Biochemist: Which surface does this minibinder cover? The target is a Myxococcota protein containing a co-chaperone DjlA N-terminal domain: MVLDQRLKKLATGVSAKEAARAHAKSLLPGESLSDAEQQMAEEFRATIEAMFLMAAVDGEISTEETDQLGASIQAIVDMHAIDDLQLDKTLEDLGAKLGRDGWHARLESVAQRIQTDEGKAFAFRLAAGVAFIDDHVAHAEAAAIDALAAKLGISDDESNQILREVQEDLFGGS

The starting binder is: MSEEERERRATIRREFEVAMHMLDRLLAQAPDDPEFRRAVEEARRKAREAYARGEPVPWEEVDELIRLGRERRR

Here is the predicted structure of the unmutated complex.
């Protein structure tokens, strides 16, 4: 399977590894995070949740889909930044939140927790990548991607440019 | 029409499309439970009526049915 390798291309030029380390540190008891580390950890969690929600466009996600998403995230962040058990717990917590709150409420939460324009574009890029790779129902996933862009406040012009870049990165190298 | 109103209408349409997909998947996966299937069909009808009026999807009801469907498959 080379899907995780294609998602790694989407993360080029962004410090996903540092964000993953900050999140992993936040899981350790007794650790004190700086303000910058707290922001990176929160944006990492929100980014992973955006990806998770695109994989769960029908309102739920299977264990197989969760495992595939975890492998892709490890490829993106280099597996030394967060270990498998920490990532599994993170994804398990996201599944519990999805079941408790529902897909739309979690999508709104994601949008509220990403503060910077760079962070919003990065999260949107990775979420679109998941939707394109896992796309069995193109119409519904396109609507979900567009809903995420709207909630993040990304303009139609910028979102269309990002989607073209994602398509080129995932499929243009045939 | 203002750009804000156009954007609001586009958001309602996008979310309606996602919700319809979720309810269609739920019907395709539903157990042999006529009462539950009837509840899902009613939610689809309500969502279509809300959309026709330019109103948002009733997400609380949609999300509840998804959760109940998951519990029934256990």
């Amino acid at each position: 399977m080379v899907l995780d390798q294609r998602l790694k291309k989407l993360a080029t030029g962004v410090s996903a590894k540092e964000a993953a380390r900050a999140h992993a540190k936040s899981l350790l008891p007794g650790e004190s995070l700086s303000d910058a580390e707290q922001q990176m950890a929160e944006e990492f969690r929100a980014t992973i949740e955006a990806m998770f929600l695109m994989a769960a466009v029908d309102g739920e996600i299977s264990t197989e889909e969760t495992d595939q998403l975890g492998a892709s995230i490890q490829a993106i962040v280099d597996m030394h930044a967060i270990d498998d058990l920490q990532l599994d717990k993170t994804l398990e917590d996201l599944g519990a939140k999805l079941g408790r709150d529902g897909w739309h409420a979690r999508l709104e939460s994601v949008a509220q927790r990403i503060q910077t324009d760079e962070g919003k574009a990065f999260a949107f890029r990775l979420a679109a990548g998941v939707a394109f790779i896992d796309d069995h129902v193109a119409h519904a996933e396109a609507a979900a991607i567009d809903a995420l862009a709207a909630k993040l406040g990304i303009s139609d012009d910028e979102s269309n440019q990002i989607l073209r870049e994602v398509q080129e990165d995932l499929f243009g190298g045939s | 029409m203002s750009e804000e109103e156009r954007e609001r209408r586009a958001t309602i349409r996008r979310e309606f499309e996602v919700a319809m997909h979720m309810l269609d998947r739920l019907l395709a996966q539903a157990p042999d439970d006529p009462e539950f299937r009837r509840a899902v069909e009613e939610a689809r009808r309500k969502a279509r009526e809300a959309y026709a009026r330019g109103e948002p999807v009733p997400w609380e009801e949609v999300d509840e049915l998804i959760r109940l469907g998951r519990e029934r498959r256990r």

Structural biologist: It covers the target's acidic loop from Val57 to Glu60, the region around Trp103 and His104, and a helix bearing Ala140, Ala143, Ala144 and Ala147. The binder's first helix supplies most contacts, and its third helix the rest. Every structure and binding outcome here is computed, and none is measured.

Biochemist: Does lysine in place of the binder's Arg25, with valine in place of Ile66, tend to improve or spoil binding?

Structural biologist: It improves predicted binding greatly, making this variant the current lead. Lys25, on the first helix, keeps arginine's salt bridge to target Asp58. Val66, on the third, still rests on target Gly59, while binder Met22 loses target Val57. Smaller side chains may fit this loop better, but neither substitution can be credited alone.

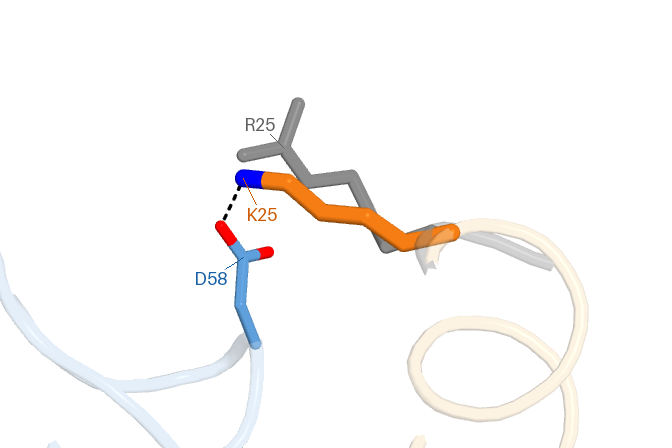
Lysine in place of Arg25 beside target Asp58, with the old side chain gray, the new orange and target residues blue. Dashes in these pictures mark polar contacts in a single prediction; the description keeps to bonds found in a majority of the models.

Biochemist: Would leucine in place of Met22, with serine in place of Gln29, make the binder better?

Structural biologist: Probably not; it looks far worse, and no reliable pose emerges. In the lead, these first-helix residues both reach the acidic loop: Met22 lies against target Asp58, Gly59 and Trp103, and Gln29 hydrogen-bonds to Glu60. Leucine may fit badly, or serine may fall short.

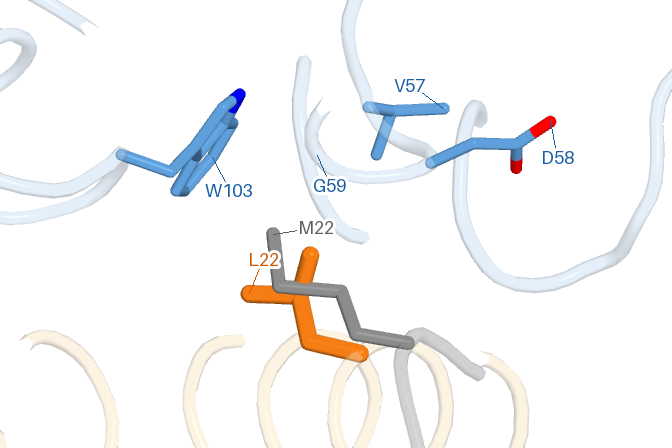
Leucine in place of Met22, near target Val57, Asp58, Gly59 and Trp103.

Biochemist: Does glutamine in place of Glu17, with glutamate in place of Asp63, do anything to binding?

Structural biologist: Yes, it is predicted to weaken it sharply. Gln17, on the first helix, still touches target Ala143. Glu63, on the third, keeps target Gly102 and adds hydrogen bonds to the backbone of Trp103 and His104. Those apparent gains leave the decline unexplained.

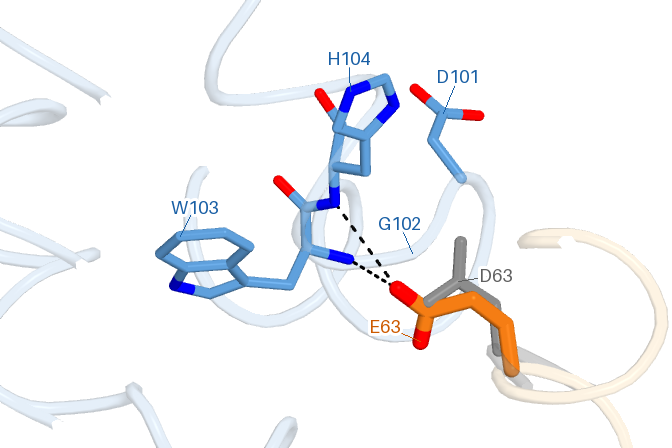
Glutamate in place of Asp63, near target Gly102, Trp103 and His104.

Biochemist: Is the variant with aspartate in place of Glu15 and leucine in place of Lys25 a weaker or stronger partner?

Structural biologist: Much weaker, the prediction suggests, and its placement is uncertain. Glu15, on the first helix, hydrogen-bonds to target His104 and pairs with Lys151, which the shorter aspartate may not reach. Leucine cannot keep the salt bridge to Asp58. Either could be responsible.

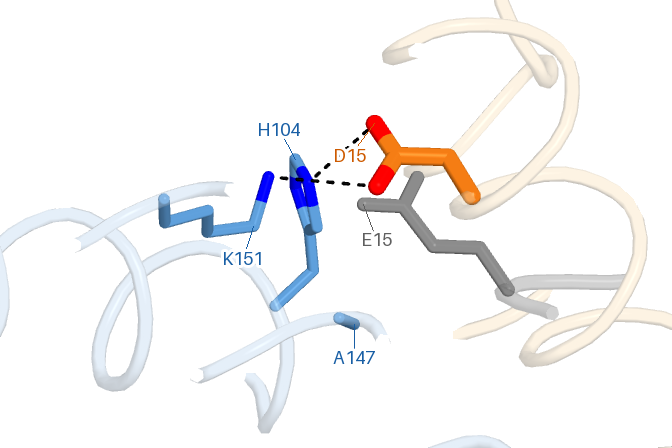
Aspartate in place of Glu15, near target His104 and Lys151.

Biochemist: Does serine in place of Val18 tend to help or hurt?

Structural biologist: It hurts predicted binding badly, leaving no dependable pose. Val18 sits midway along the first helix, against target Trp103, Ala143 and Ala144. A small polar serine probably leaves that hydrophobic patch poorly covered.

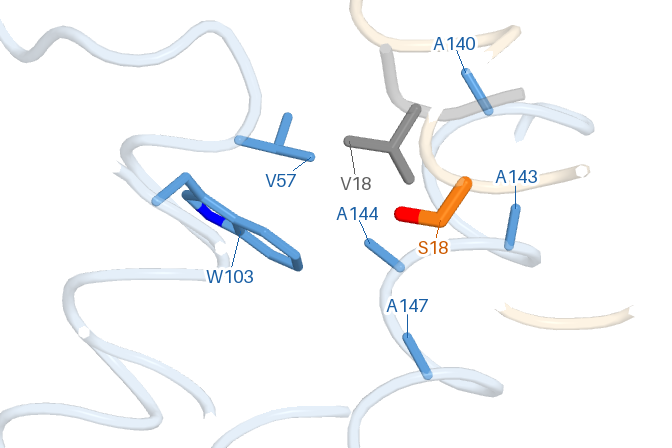
Serine in place of Val18, near target Trp103, Ala143 and Ala144.

Biochemist: Would lysine in place of Asp63 be an improvement?

Structural biologist: Probably not; it looks far worse, with no settled binding mode. Asp63 lies on target Gly102, near the start of a helix, where exposed backbone NH groups generally welcome negative charge. Lysine may be both too long and unsuitably charged.

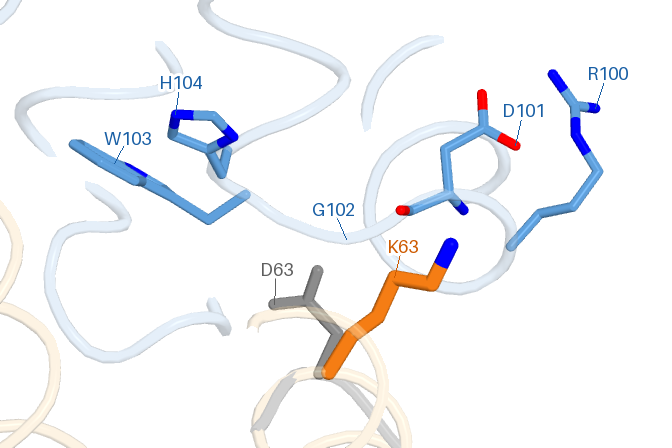
Lysine in place of Asp63, overlaid near target Gly102, Trp103 and His104.

Biochemist: Does isoleucine in place of Val18, with histidine in place of Lys25, affect binding?

Structural biologist: Yes, it strengthens predicted binding, and both substitutions enter the current lead. Ile18 brings more hydrocarbon to the same Trp103, Ala143 and Ala144. His25 gives up the salt bridge but lies against Asp58 and Glu60, hydrogen-bonding to the latter. Binder Glu17 eases away from Ala143. Fuller packing, the new bond or both could account for the gain.

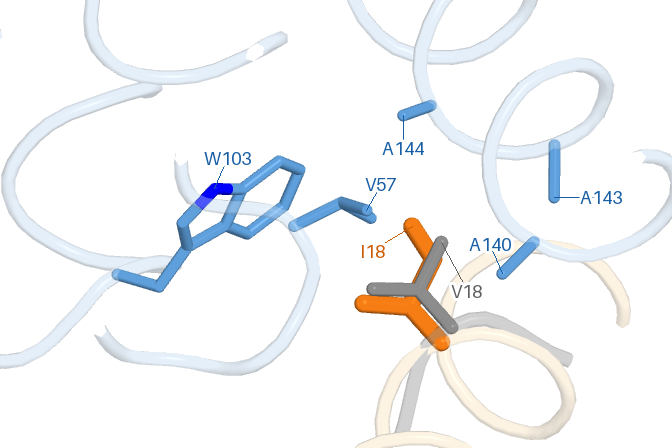
Isoleucine in place of Val18, near target Trp103, Ala143 and Ala144.

Biochemist: Is the binder weaker or stronger with phenylalanine in place of His25 and threonine in place of Val66?

Structural biologist: Far weaker, as modelled, and it docks differently. Phe25 leaves the acidic loop for target Phe132 and Leu170, while Thr66 leaves Gly59 and only grazes Ala138. Phenylalanine cannot make histidine's hydrogen bond, which may matter, though threonine's added polarity could too.

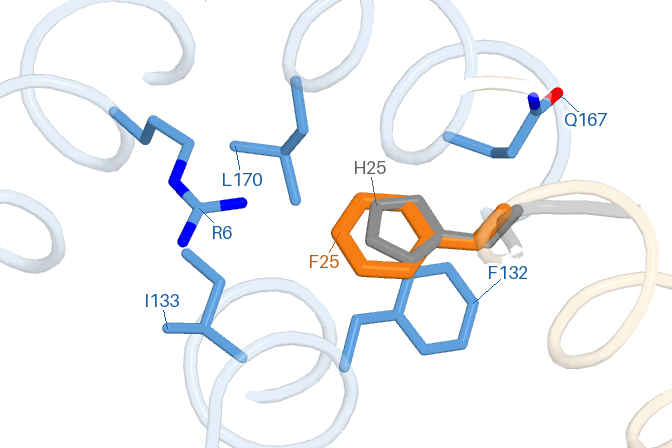
Phenylalanine in place of His25, overlaid near target Phe132 and Leu170.

Biochemist: Does arginine in place of both Glu17 and His25 improve or spoil things?

Structural biologist: It spoils predicted binding severely, and no convincing complex forms. Glu17 only brushes target His139 and Ala143, whereas His25 is bonded to Glu60. Arginine at 25 pairs with Asp58 in the starting design, so it can fit there; the trouble may be Arg17 or the combination.

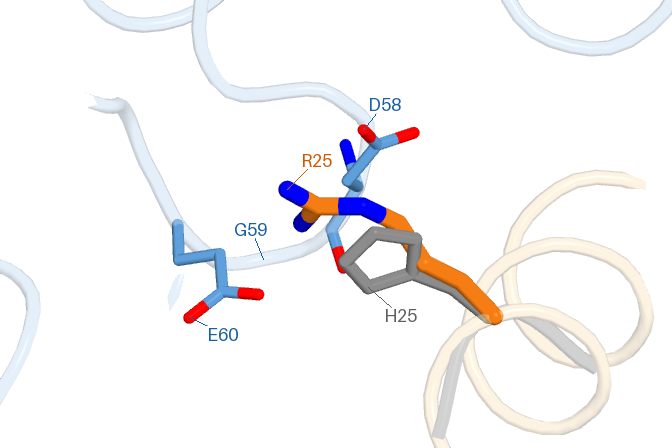
Arginine in place of His25, overlaid near target Asp58, Gly59 and Glu60.

Biochemist: Would aspartate in place of Glu17 make the binder better?

Structural biologist: Probably not; predicted binding is about unchanged, so Glu17 stays. Asp17 turns a glancing contact with target His139 into packing and a hydrogen bond, while binder His21 loses target Val137. These may cancel, or this peripheral bond may be worth little.

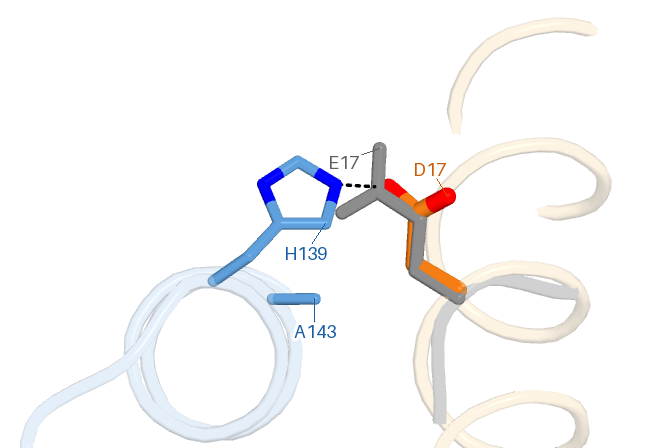
Aspartate in place of Glu17, near target His139 and Ala143.

Biochemist: Does phenylalanine in place of His21, with methionine in place of Gln29, change anything?

Structural biologist: Yes, expected binding falls steeply, and the pose is unresolved. His21, on the first helix, nestles among target Val57, Val137 and Ala140 and hydrogen-bonds to Asp58. Gln29 has no consistent contact in this lead. That makes the loss of histidine's polar ring the likelier cause, though it isn't isolated.

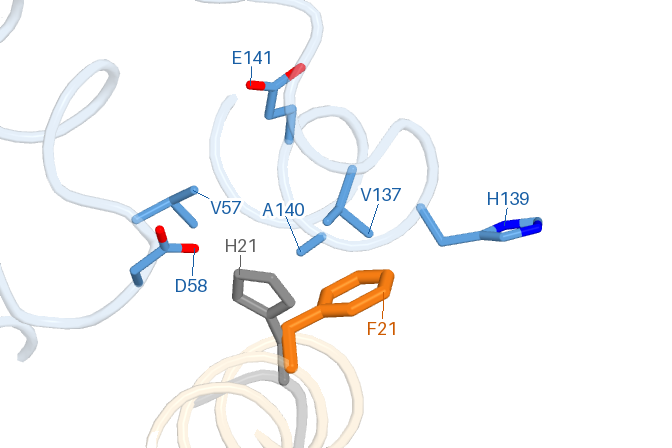
Phenylalanine in place of His21, overlaid near target Val57, Asp58, Val137 and Ala140.

Biochemist: Is the variant with tyrosine in place of Trp59 a weaker or stronger partner?

Structural biologist: Weaker, according to the prediction. Both rings lie against target His104 from the third helix, but with tyrosine, binder Glu15 loses its packing and hydrogen bond there. New bonds from binder His25 to Asp58 and Asp63 to His104 apparently don't compensate. The larger tryptophan may help hold His104 where Glu15 can reach it.

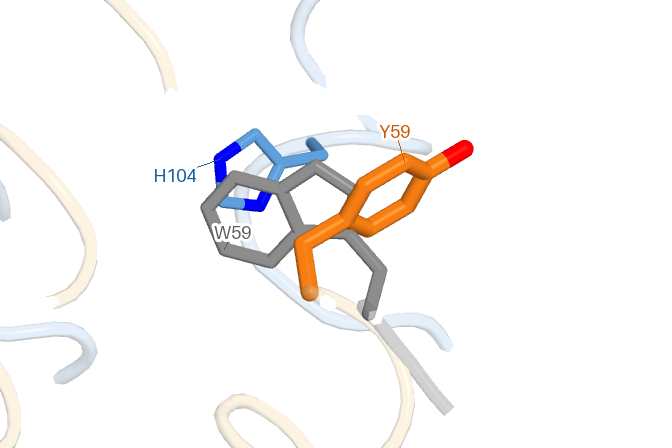
Tyrosine in place of Trp59, beside target His104.

Biochemist: Does proline in place of Glu15, with tryptophan in place of Met22, help or harm?

Structural biologist: It does great harm to predicted binding, with no trustworthy pose. Proline forfeits the bonds to target His104 and Lys151 and tends to break helices. Tryptophan may be too bulky for methionine's space beside Asp58, Gly59 and Trp103.

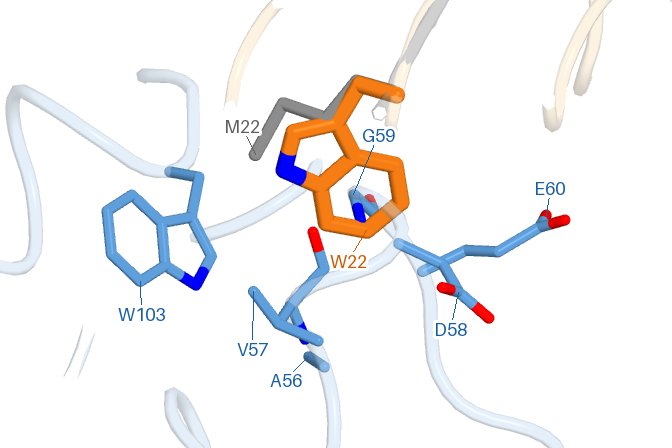
Tryptophan in place of Met22, overlaid near target Asp58, Gly59 and Trp103.

Biochemist: Would tyrosine in place of Arg14, with leucine in place of Asp63, be better?

Structural biologist: Probably not; it looks much worse, and its position is undetermined. Arg14, on the first helix, lies along target Asp146 and Ala147, so tyrosine removes a positive charge near an acid. Leucine puts hydrocarbon by the polar backbone at Gly102. Both are plausible costs.

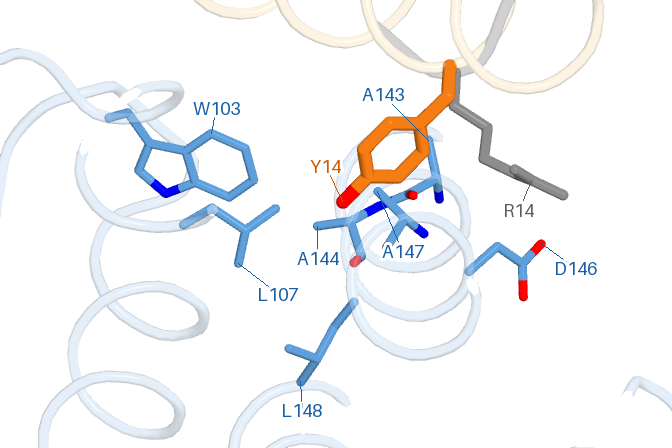
Tyrosine in place of Arg14, overlaid near target Asp146 and Ala147.

Biochemist: Does isoleucine in place of Met22 do anything to binding?

Structural biologist: Yes, it is predicted to strengthen it, and this becomes the current lead. Ile22 keeps target Asp58 and Gly59 but lets go of Trp103, and binder Val66 draws back from Gly59. The contacts alone don't explain the gain; perhaps a compact, less flexible side chain seats better against the loop.

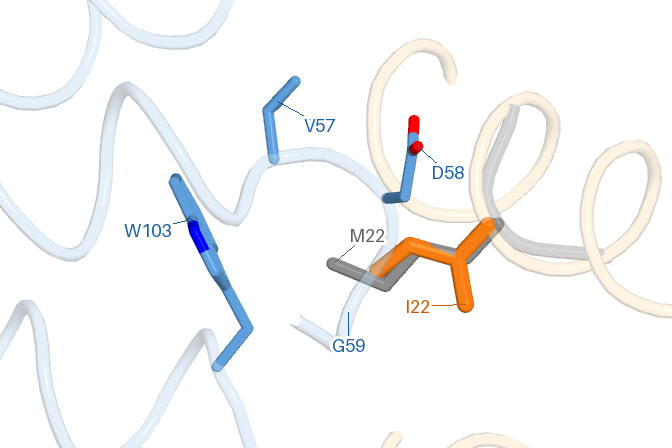
Isoleucine in place of Met22, near target Asp58, Gly59 and Trp103.

Biochemist: Does aspartate in place of Glu15, with tyrosine in place of Arg67, give a weaker or stronger partner?

Structural biologist: Far weaker, it appears from the prediction, without a credible pose. Arg67, on the third helix, hydrogen-bonds to the backbone of target Arg100, and Glu15 holds His104 and Lys151. Both variants containing Asp15 fare badly, hinting that reach matters, but each carries another substitution.

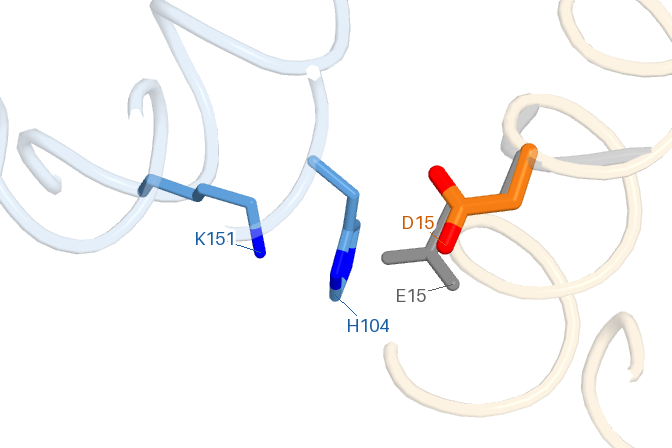
Aspartate in place of Glu15, overlaid near target His104 and Lys151.

Biochemist: Does isoleucine in place of Val66 tend to improve or spoil binding?

Structural biologist: It tends to spoil predicted binding. Valine just skims target Gly59 and Glu60, whereas isoleucine presses on Gly59, Gly102 and Trp103. Binder Ile22 and Asp63 also gain contacts around Trp103, but along the first helix, packing is lost between Arg14 and Ala147, Glu15 and His104, and Ile22 and Asp58. The extra bulk may nudge that helix out of position.

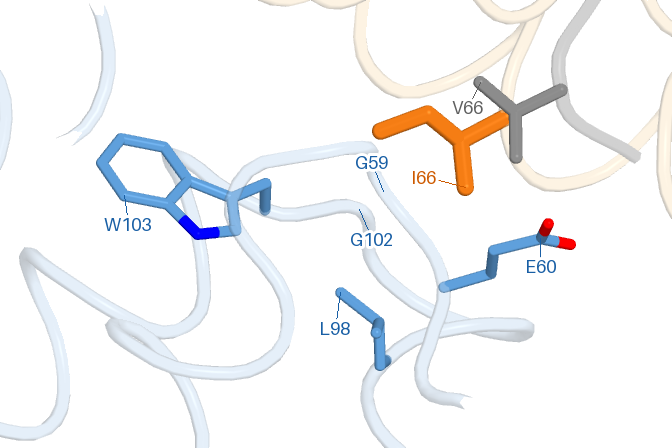
Isoleucine in place of Val66, near target Gly59, Gly102 and Trp103.

Biochemist: Would tryptophan in place of Glu15, with leucine in place of Ile22, improve the binder?

Structural biologist: Probably not; it looks far worse and adopts another pose. Trp15 abandons target His104 and Lys151 for His139, Ala143 and Asp146, hydrogen-bonding to the last. Leu22 moves from the acidic loop to Phe132 and Ala138. Either substitution could undo the original fit.

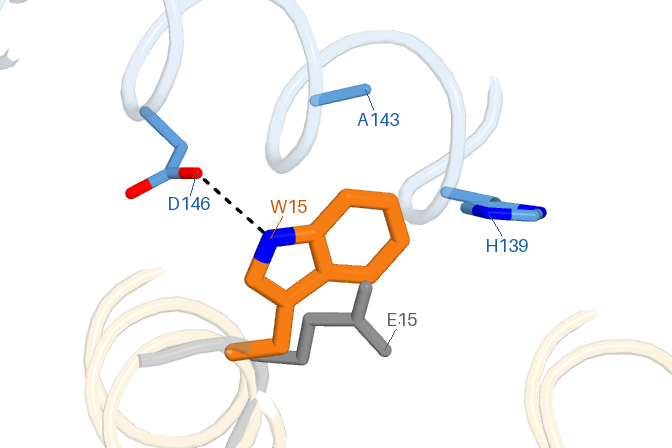
Tryptophan in place of Glu15, overlaid near target His139, Ala143 and Asp146.

Biochemist: Which design comes out best overall?

Structural biologist: The lead carrying Ile18, Ile22, His25 and Val66, predicted to bind far better than the start through a confidently modelled interface: MSEEERERRATIRREFEIAMHILDHLLAQAPDDPEFRRAVEEARRKAREAYARGEPVPWEEVDELVRLGRERRR

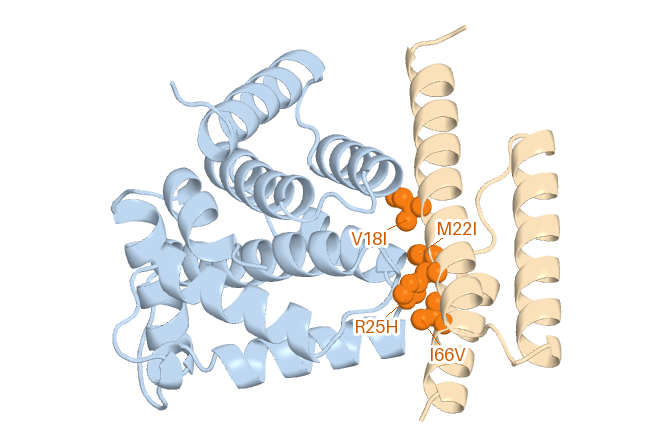
The final complex, with the target pale blue, the binder pale orange and side chains that differ from the start as orange spheres.

Biochemist: So what does this target want from a binder?

Structural biologist: The predictions favor branched hydrophobic residues at the centre: isoleucine at binder position 18 over target Trp103, Ala143 and Ala144, and at 22 against Asp58 and Gly59. Beside the acidic loop they favor hydrogen-bonding side chains, with His21 reaching Asp58 and His25 reaching Glu60. Target His104 suits the binder's large Trp59 and its Glu15, which also pairs with Lys151. Aspartate at 63 and a compact valine at 66 suit the third helix. Binder Arg14, Arg67 and Arg73 line the rim, at target Asp146, Arg100 and Glu60 respectively, though their individual worth is untested.

The clearest things to avoid are serine at 18, lysine at 63, tyrosine at 59 and isoleucine at 66. Paired substitutions also caution, less firmly, against replacing Glu15, putting leucine or tryptophan at 22, or making 21 or 25 purely hydrophobic. Added contacts seem to count for little when they disturb the first helix's fit.